# Antibody recognition of a DUF2087 domain protein

The target was a DUF2087 domain-containing protein from Arthrobacter terrae.

Target sequence: MLTGIPRNAADRDEVLAHLVIRLFGTEDVLSEPEVNRLLSTVTADVPTLRRALVDFAFLRRDRDGSLYWRTA

Starting antibody Fv, numbered sequentially along each chain: VH: EVQLVQSGGGLVKPGGSLRLSCAASGITLSSGATSWVRQAPGKGLEWVSVIYRLGLILYADSVKGRFTISRDNSKNTLYLQMNSLRAEDTAVYYCARFSDNPESYRAFEYWGQGTLVTVSS VL: DIQMTQSPSSLSASVGDRVTITCRASQSIGYRLNWYQQKPGKAPKLLIYAASNLQSGVPSRFSGSGSETEFTLTISSLHPDDFATYYCQQGYSAPPITFGQGTKVEIK

Modelled complex:
């Protein structure tokens, strides 16, 4: 269970990369509820982690926010 | 004072191998993320590979399967093993350390002096 | 992959001139843009991170601006020490990390 996203930029990058590789397949296209379910296995603060994965380009979402896919 | 001092390099024929070294002082390589970045003569900068504190490694597609990044923490030294070298690998190779600043976004704060690798018949 | 395109490729200027260099990203990268200075035979030096933040030890005549896809590096009054090649670099996504092709600033 992740207790928080590291403040150090390199550590943050490493943690987010490991999580995206572990939780998402390269061919996966997921709804937001499906993303949330996967993230809930590693954090209690799903919105913060989901936002960080998008902000640092480990996930991408479509314009409507309905679909997510792995980009790293 | 942070210093990244590089060694290795030289002239090698296509298909050959070389190992580059980057020895750090004033900073511990195992406390952050360090990359190789290369620059072909008269050309721009191209990222090659990174190794992170906990051992995550990423490569540019152009070098995957041929190059291996590694770090020896007891020597505070970063390595790049380059195999199956091609003419397009000819470049000055820099080691470069990511900034740890939370407000930076994959910025390269510290750089080695560069080492020339020439791949030519 | 995110392509970074700089303009101009080169420029000639005199000491004291205001110099502006532009960098464009092939997609939005927010503020995740870094600038470097490189002199012949030397490693790049970080000037600006996150579009507009001046790196420690860099003279205040250097400034950066822009967001999303369009970014500018400005030297308010060119010094002899500023004749160099300048590179932008996106920090938004990896792999790969990508750089602009460079802008050479030459003495007129």
């Amino acid at each position: 269970m992740l207790t928080g996203i590291p403040r150090n930029a390199a550590d943050r990058d490493e943690v987010l990369a490991h999580l995206v590789i572990r939780l998402f397949g390269t061919e996966d296209v997921l709804s937001e509820p499906e993303v949330n379910r996967l993230l809930s296995t590693v954090t209690a603060d799903v919105p913060t982690l989901r936002r960080a994965l998008v902000d640092f380009a480990f996930l991408r979402r479509d314009r409507d926010g309905s679909l997510y896919w792995r980009t790293a | 004072e942070v210093q990244l001092v590089q060694s290795g390099g030289g002239l090698v024929k296509p298909g050959g191998s070389l190992r580059l070294s980057c020895a750090a002082s004033g900073i511990t390589l195992s406390s952050g993320a360090t990359s190789w970045v290369r620059q072909a003569p008269g050309k721009g900068l191209e990222w090659v590979s990174v190794i992170y504190r906990l051992g995550l490694i990423l490569y540019a597609d152009s070098v995957k399967g041929r190059f291996t990044i590694s770090r020896d923490n007891s020597k505070n030294t970063l390595y790049l093993q380059m195999n199956s070298l091609r003419a397009e690998d000819t470049a000055v190779y820099y080691c470069a350390r990511f900034s740890d600043n939370p407000e930076s976004y994959r910025a390269f704060e510290y750089w080695g002096q560069g080492t020339l690798v020439t791949v030519s018949s | 992959d995110i392509q970074m395109t700089q303009s101009p490729s080169s420029l000639s200027a005199s000491v004291g001139d205001r110099v502006t260099i532009t960098c464009r990203a092939s997609q939005s990268i927010g503020y995740r843009l870094n600038w470097y200075q490189q002199k012949p035979g030397k490693a790049p030096k970080l000037l600006i991170y996150a579009a507009s933040n001046l790196q420690s030890g860099v003279p205040s005549r250097f400034s950066g601006s822009g967001s999303e896809t369009e970014f500018t590096l400005t030297i308010s009054s060119l010094h002899p020490d500023d004749f160099a090649t300048y590179y932008c670099q996106q920090g938004y996504s990896a792999p790969p990390i990508t750089f602009g092709q460079g802008t050479k600033v030459e003495i007129k």

All structures and effects on binding described here are a model's predictions, presumably reasonable but never measured.

## Round 1

With heavy-chain Y52->F and S104->Y applied, predicted binding to the target was greatly reduced relative to the starting design, which remained the reference. In CDR-H2, Y52 had rested against target A10, D13 and E14 and hydrogen-bonded to D13, while S104 in CDR-H3 had only grazed target A9 and R12. The variant could not be placed reliably. Phenylalanine lacks the hydroxyl needed for that bond, and tyrosine may have crowded position 104, but the effects could not be separated.

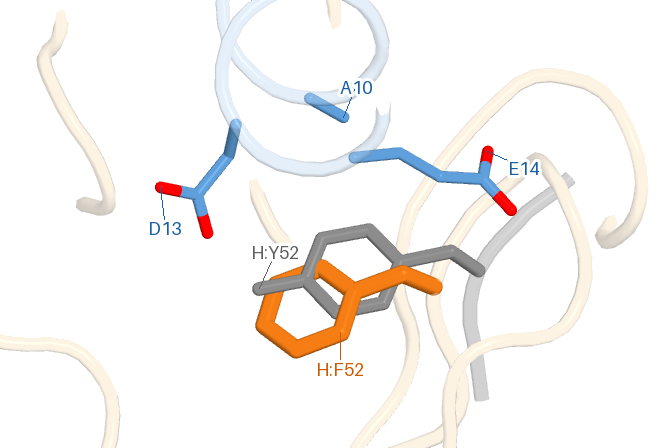
Heavy-chain Y52->F, overlaid on the earlier pose, with the old side chain gray, the new one orange and target A10, D13 and E14 blue. Throughout, dashed lines are the polar contacts of just the one model drawn; the text follows the consensus of the predictions, so the two can differ.

## Round 2

The light-chain P96->S and I97->T mutant looked like an improvement in the prediction and became the reference. Neither CDR-L3 position made a lasting contact with the target, before or after. Elsewhere, light-chain R32 settled against target F56 and light-chain A94 against target F58, while heavy-chain Y52 lost its hydrogen bond to target D13. The substitutions may have acted indirectly, adjusting how the light chain met these aromatic rings.

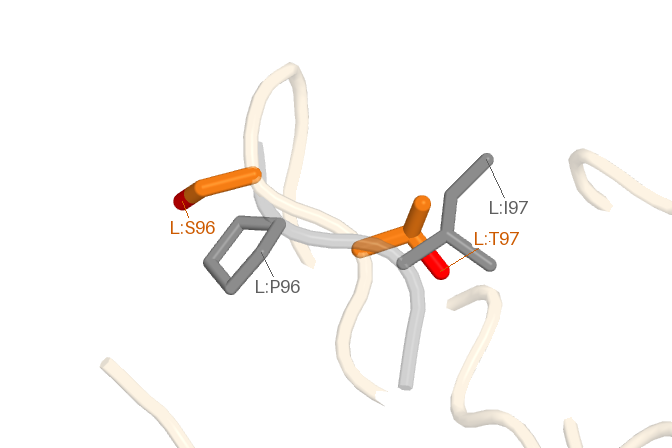
Light-chain P96->S and I97->T, with no target residue near enough to be drawn.

## Round 3

Under heavy-chain G32->N and light-chain R32->Y, modelled binding was severely impaired. In CDR-H1, the asparagine brushed target A10, where glycine had made no consistent contact. In CDR-L1, arginine had hydrogen-bonded to the backbone of target D55 and lain against F56, whereas tyrosine kept only a faint touch on F56. Losing the long, flexible donor probably contributed, and the return of the bond from heavy-chain Y52 to target D13 did not compensate.

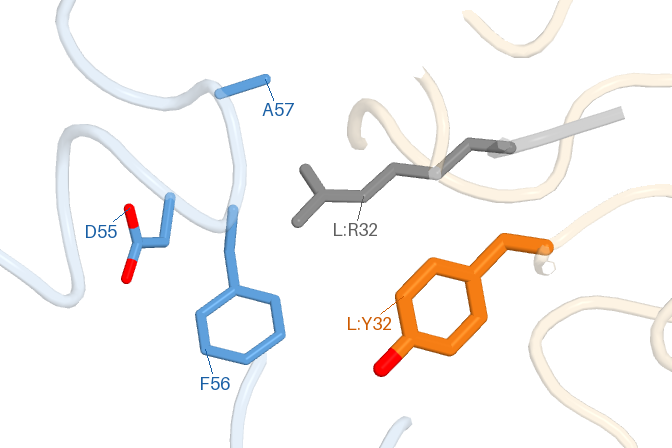
Light-chain R32->Y beside target D55, F56 and A57.

## Round 4

In the heavy-chain L56->A and S104->L variant, the computed interaction was greatly weakened, and no dependable pose emerged. L56 in CDR-H2 had covered target E14 and A17 and offered E14 a backbone hydrogen bond. Alanine retains that backbone but little of the nonpolar surface. As in round 1, a larger residue also replaced the small S104 near target A9 and R12, so lost packing and crowding were both plausible causes.

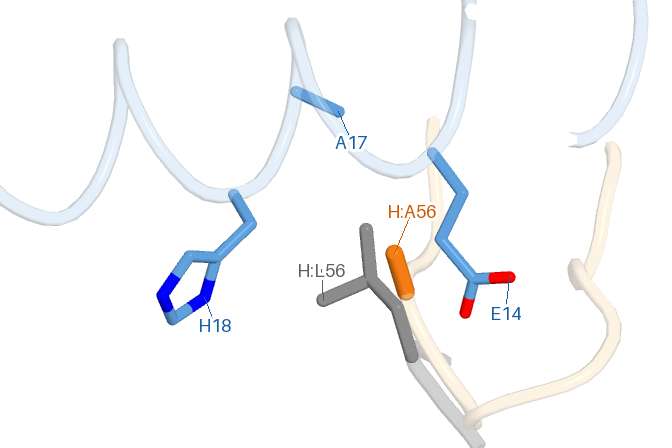
Heavy-chain L56->A beside target E14, A17 and H18.

## Round 5

The heavy-chain D100->S and light-chain R32->F variant was expected to bind more weakly than the reference. D100 in CDR-H3 had pressed against target N8 and hydrogen-bonded to it. Serine exchanged these contacts for a bond between its backbone and that of target A9. Phenylalanine preserved the light-chain contact with target F56, but its side chain could not donate to the D55 backbone. Either polar loss may have mattered.

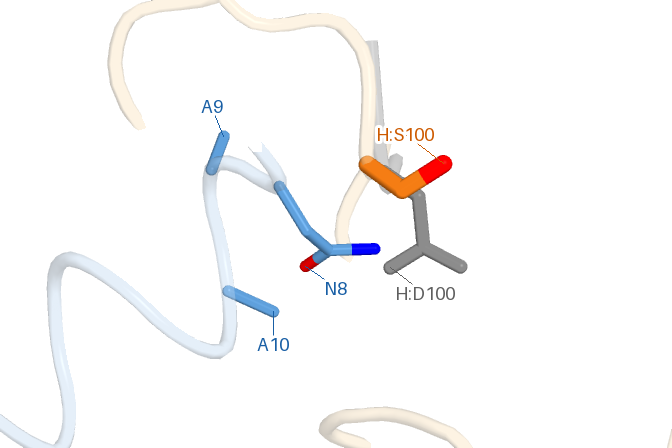
Heavy-chain D100->S beside target N8, A9 and A10.

## Round 6

With heavy-chain L58->G and D100->P applied, predicted binding fell sharply, and the antibody adopted a different pose. Glycine gave up the slight CDR-H2 contact with target I21, and proline retained none of the aspartate's hold on target N8. Because glycine loosens a backbone and proline constrains it, either could have reshaped its loop.

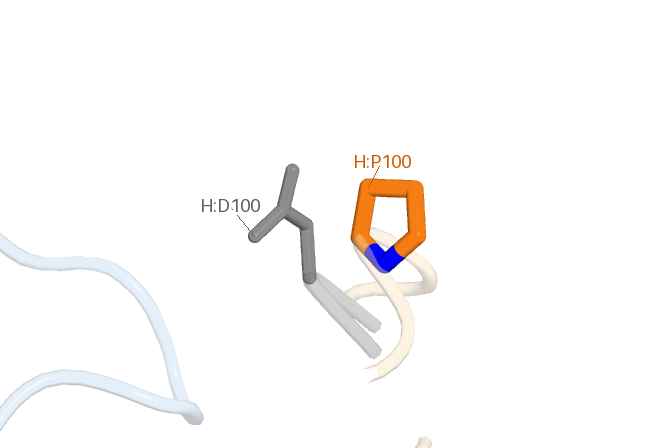
Heavy-chain D100->P, with the old binder overlaid on the new pose and no target residue near enough to be drawn.

## Round 7

The heavy-chain R53->K and L54->G mutant looked about even with the reference in the model and was not carried forward. Lysine kept the salt bridge to target D11, although the backbone bond from position 53 to target E14 disappeared. Glycine kept its own backbone bond to E14 without the leucine's packing. This part of CDR-H2 apparently tolerated different side chains when the positive charge was conserved.

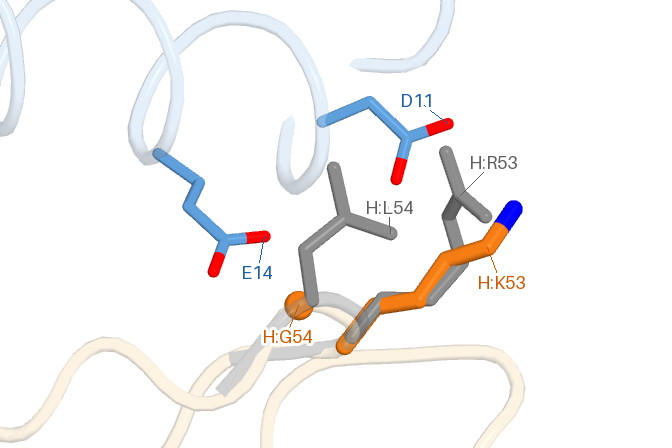
Heavy-chain R53->K and L54->G beside target D11 and E14.

## Round 8

Binding under heavy-chain P102->W and light-chain Y92->V was predicted to be strongly impaired. Proline in CDR-H3 had rested on target R7, and tryptophan spread across P6, R7 and R12. In CDR-L3, valine still met target A57, while light-chain R32 shifted its packing from target F56 to D55. The contacts did not readily explain so large a decline, though losing the proline's rigidity or the tyrosine's broad ring may have contributed.

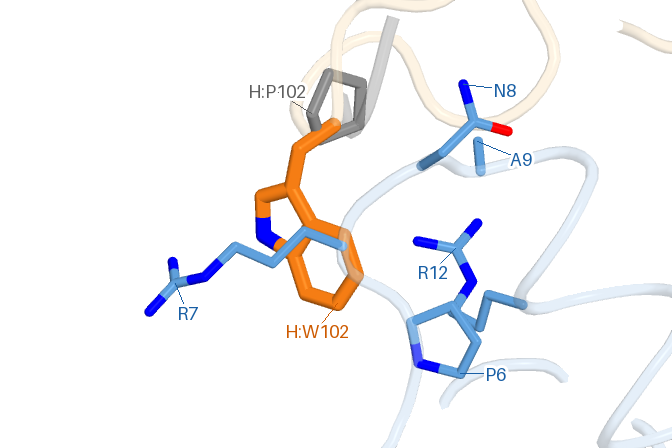
Heavy-chain P102->W beside target P6, R7, N8, A9 and R12.

## Round 9

In the heavy-chain D100->Y and light-chain R32->Y variant, the modelled interaction was weakened. Heavy-chain Y100 no longer packed against target N8, but bonded to it through the backbone and reached target D11 with both packing and a hydrogen bond. Light-chain Y32 lay against target F56 without bonding to the D55 backbone. Light-chain Y92 took over that bond and leaned on D55, and heavy-chain Y52 regained its bond to target D13. These new contacts seemed an inadequate replacement for the original charged residues.

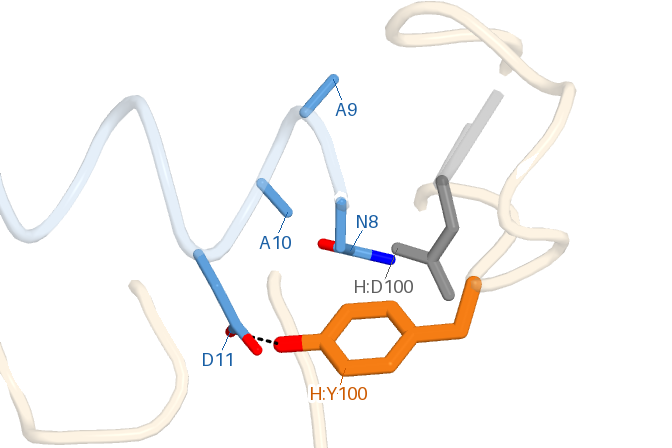
Heavy-chain D100->Y beside target N8, A9, A10 and D11.

## Round 10

The heavy-chain Y52->K and light-chain A94->P variant was expected to bind far more weakly than the reference, and its placement was uncertain. Lysine lacks the flat ring that had lain across target A10, D13 and E14, and the nearby acids evidently did not guarantee a place for a positive charge. Proline may also have distorted CDR-L3 where alanine had met target F58.

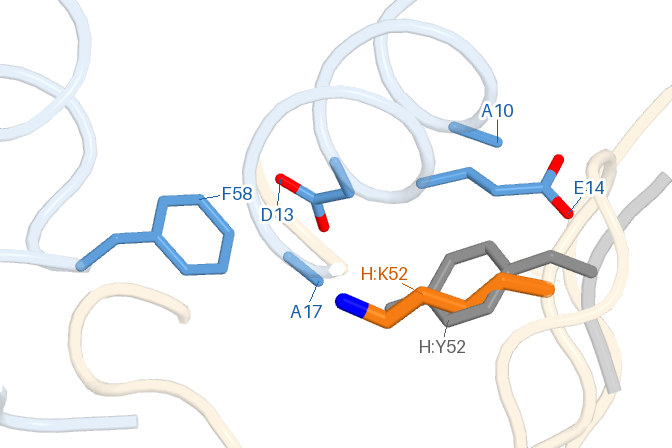
Heavy-chain Y52->K, overlaid on the earlier pose, beside target A10, D13, E14, A17 and F58.

## Round 11

With heavy-chain G55->N and light-chain A94->N applied, computed binding was reduced. Heavy-chain N55 preserved the backbone bond to target E14, and light-chain N94 kept the contact with target F58 while extending to A72. No lost contact accounted for the result. The CDR-H2 turn may have preferred glycine, or a polar amide may have suited the phenyl ring less well than a methyl group.

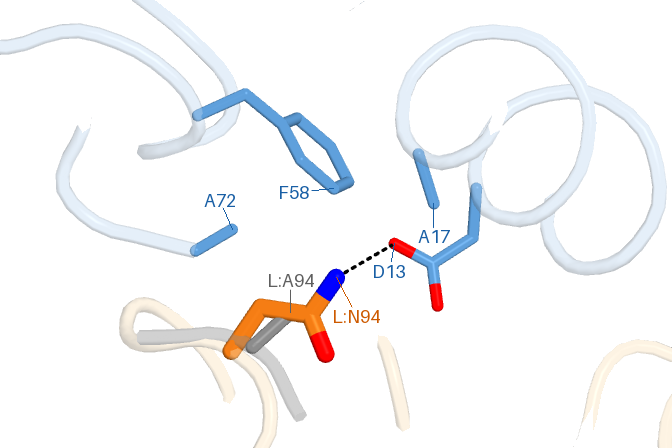
Light-chain A94->N beside target D13, A17, F58 and A72.

## Round 12

The heavy-chain L54->I and N101->W mutant looked like a large step backward in the prediction, which yielded no trustworthy pose. L54 had packed against target E14 and bonded to it through the backbone, while N101 in CDR-H3 had scarcely reached target A9. Position 54 had accepted glycine in round 7, which cast suspicion on the bulky tryptophan, although the branching of isoleucine close to the backbone could also have strained the turn.

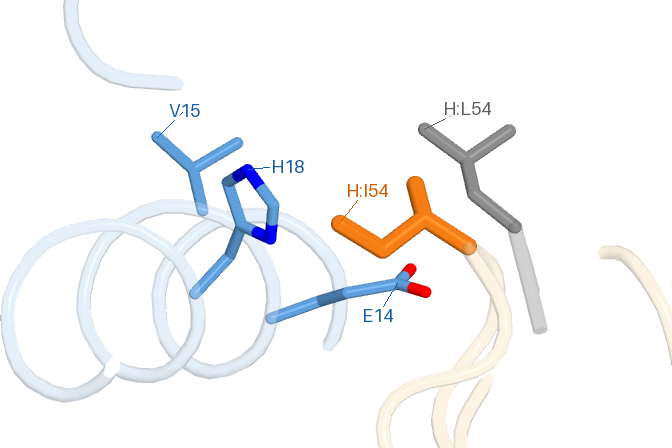
Heavy-chain L54->I, overlaid on the earlier pose, beside target E14, V15 and H18.

## Round 13

Under heavy-chain F98->N and E103->K, predicted binding improved, and both substitutions joined those of round 2 in the reference. Neither CDR-H3 position engaged the target consistently in either form, and light-chain R32 ceased to lie against target F56. The contacts therefore did not explain the gain. A change in the loop's shape or charge was possible, but neither substitution was tested alone.

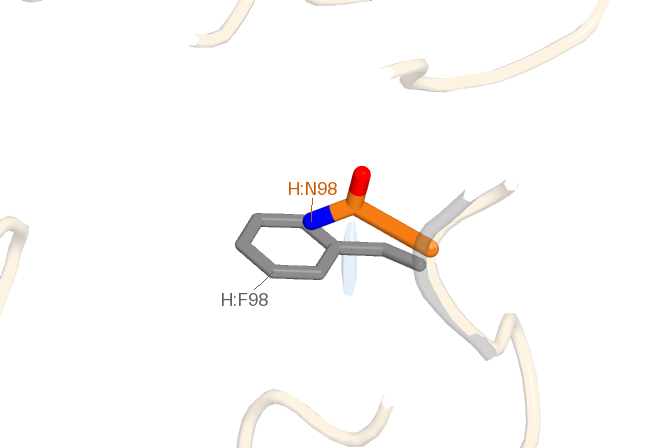
Heavy-chain F98->N, with no target residue near enough to be drawn.

## Round 14

In the heavy-chain A33->V and Y52->M variant, the computed interaction was much weakened, leaving the binding geometry unresolved. Valine added bulk in CDR-H1 where alanine had just reached target A10, and methionine replaced the ring against target A10, D13 and E14 with a flexible chain. Together with rounds 1 and 10, this suggested a preference for tyrosine at position 52, although a second substitution was present each time.

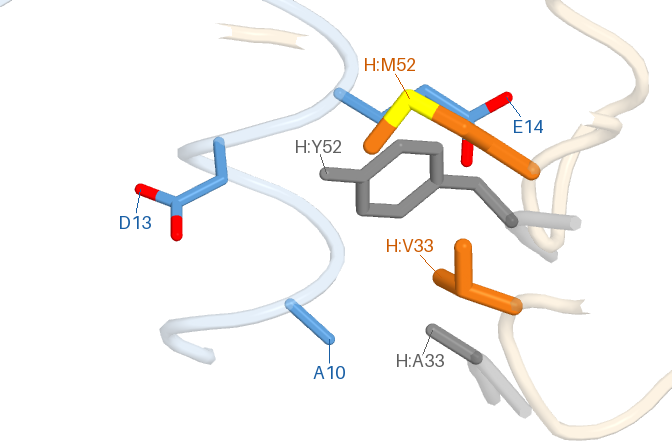
Heavy-chain Y52->M and A33->V beside target A10, D13 and E14.

## Round 15

The heavy-chain L58->E and light-chain Y92->V variant was expected to bind much more weakly than the reference and could not be positioned with confidence. Glutamate put a charge where leucine had skimmed the nonpolar target residues A17 and I21. Valine removed the ring that had rested on target A57, as in round 8. Either could have spoiled the fit to these nonpolar surfaces.

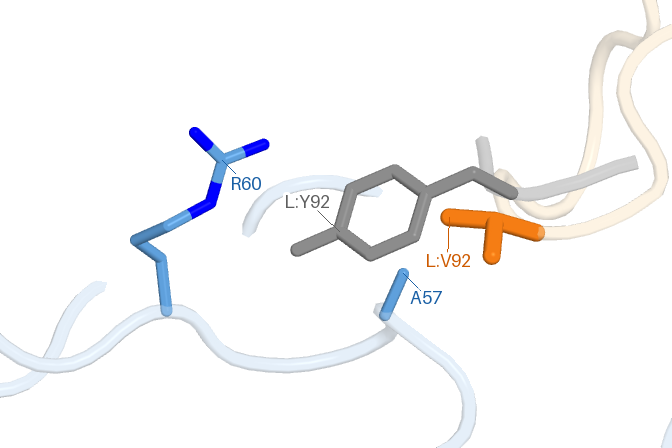
Light-chain Y92->V, overlaid on the earlier pose, beside target A57 and R60.

## Round 16

With light-chain R32->W and A94->V applied, modelled binding was reduced. Tryptophan traded the bond to the target D55 backbone for packing against F56, and valine maintained the contact with target F58. Light-chain Y92 gained target T71, but heavy-chain P102 and Y105 lost their packing against target R7 and F56, respectively. Heavy-chain R106 also came close to the like-charged target R12. The larger light-chain residues may thus have disturbed the seating of CDR-H3.

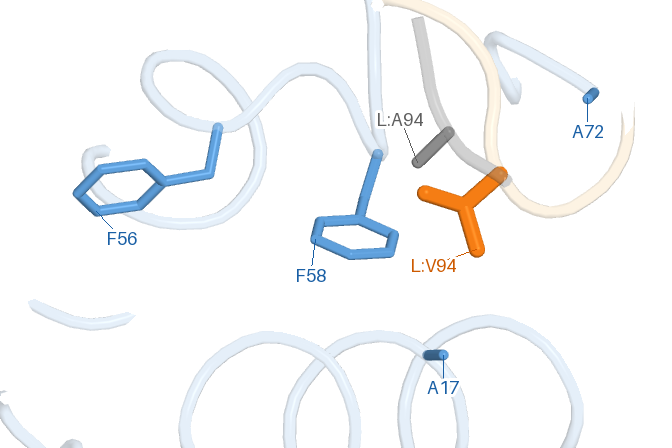
Light-chain A94->V beside target A17, F56, F58 and A72.

## Round 17

The heavy-chain L29->I and light-chain Y31->N mutant looked like an improvement in the model and became the reference. These positions, in CDR-H1 and CDR-L1, had no persistent contact with the target before or after. The contacts offered no explanation, and any benefit was presumably indirect.

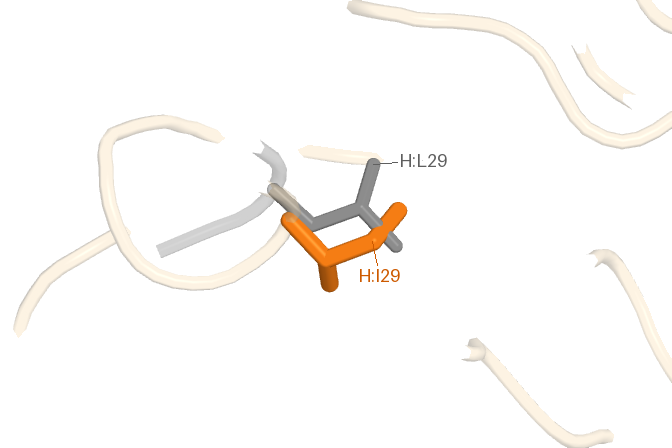
Heavy-chain L29->I, with no target residue near enough to be drawn.

## The final design

The round 17 design was the best overall and was predicted to be far better than the start. It carried heavy-chain L29->I, F98->N and E103->K, and light-chain Y31->N, P96->S and I97->T.

Final sequence: VH: EVQLVQSGGGLVKPGGSLRLSCAASGITISSGATSWVRQAPGKGLEWVSVIYRLGLILYADSVKGRFTISRDNSKNTLYLQMNSLRAEDTAVYYCARNSDNPKSYRAFEYWGQGTLVTVSS VL: DIQMTQSPSSLSASVGDRVTITCRASQSIGNRLNWYQQKPGKAPKLLIYAASNLQSGVPSRFSGSGSETEFTLTISSLHPDDFATYYCQQGYSAPSTTFGQGTKVEIK

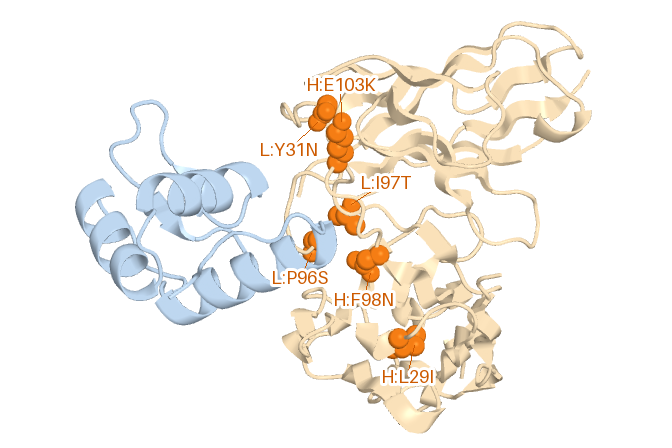
The final complex, with the target pale blue, the binder pale orange and the side chains that differ from the start as orange spheres.

## What the target wants from a binder

The predictions favored a binder that met the target's acidic helix with hydrogen-bond donors and well-placed positive charges. In the confidently modelled final interface, the backbone of heavy-chain residues 53 to 56 held target E14, while heavy-chain R53 and R106 paired with target D11 and D13. The preferred heavy-chain residues were tyrosine at 52, arginine or lysine at 53, glycine at 55 and leucine at 56. Nearby, heavy-chain D100 and P102 fitted against target R7, N8, A9 and R12.

Along target D55 to F58, the predictions favored light-chain R32 as a donor to the D55 backbone, the rings of heavy-chain Y105 and light-chain Y92 against F56 and A57, and the small light-chain A94 against F58.

They disfavored variants with aromatic residues at light-chain 32, valine at light-chain 92, replacements of heavy-chain Y52, L58 or D100, or added bulk at heavy-chain 101, 102 or 104. Since substitutions always came in pairs, each individual preference remained an inference. Overall, the predictions favored preserving the contact residues and varying the loop positions around them, where every gain arose.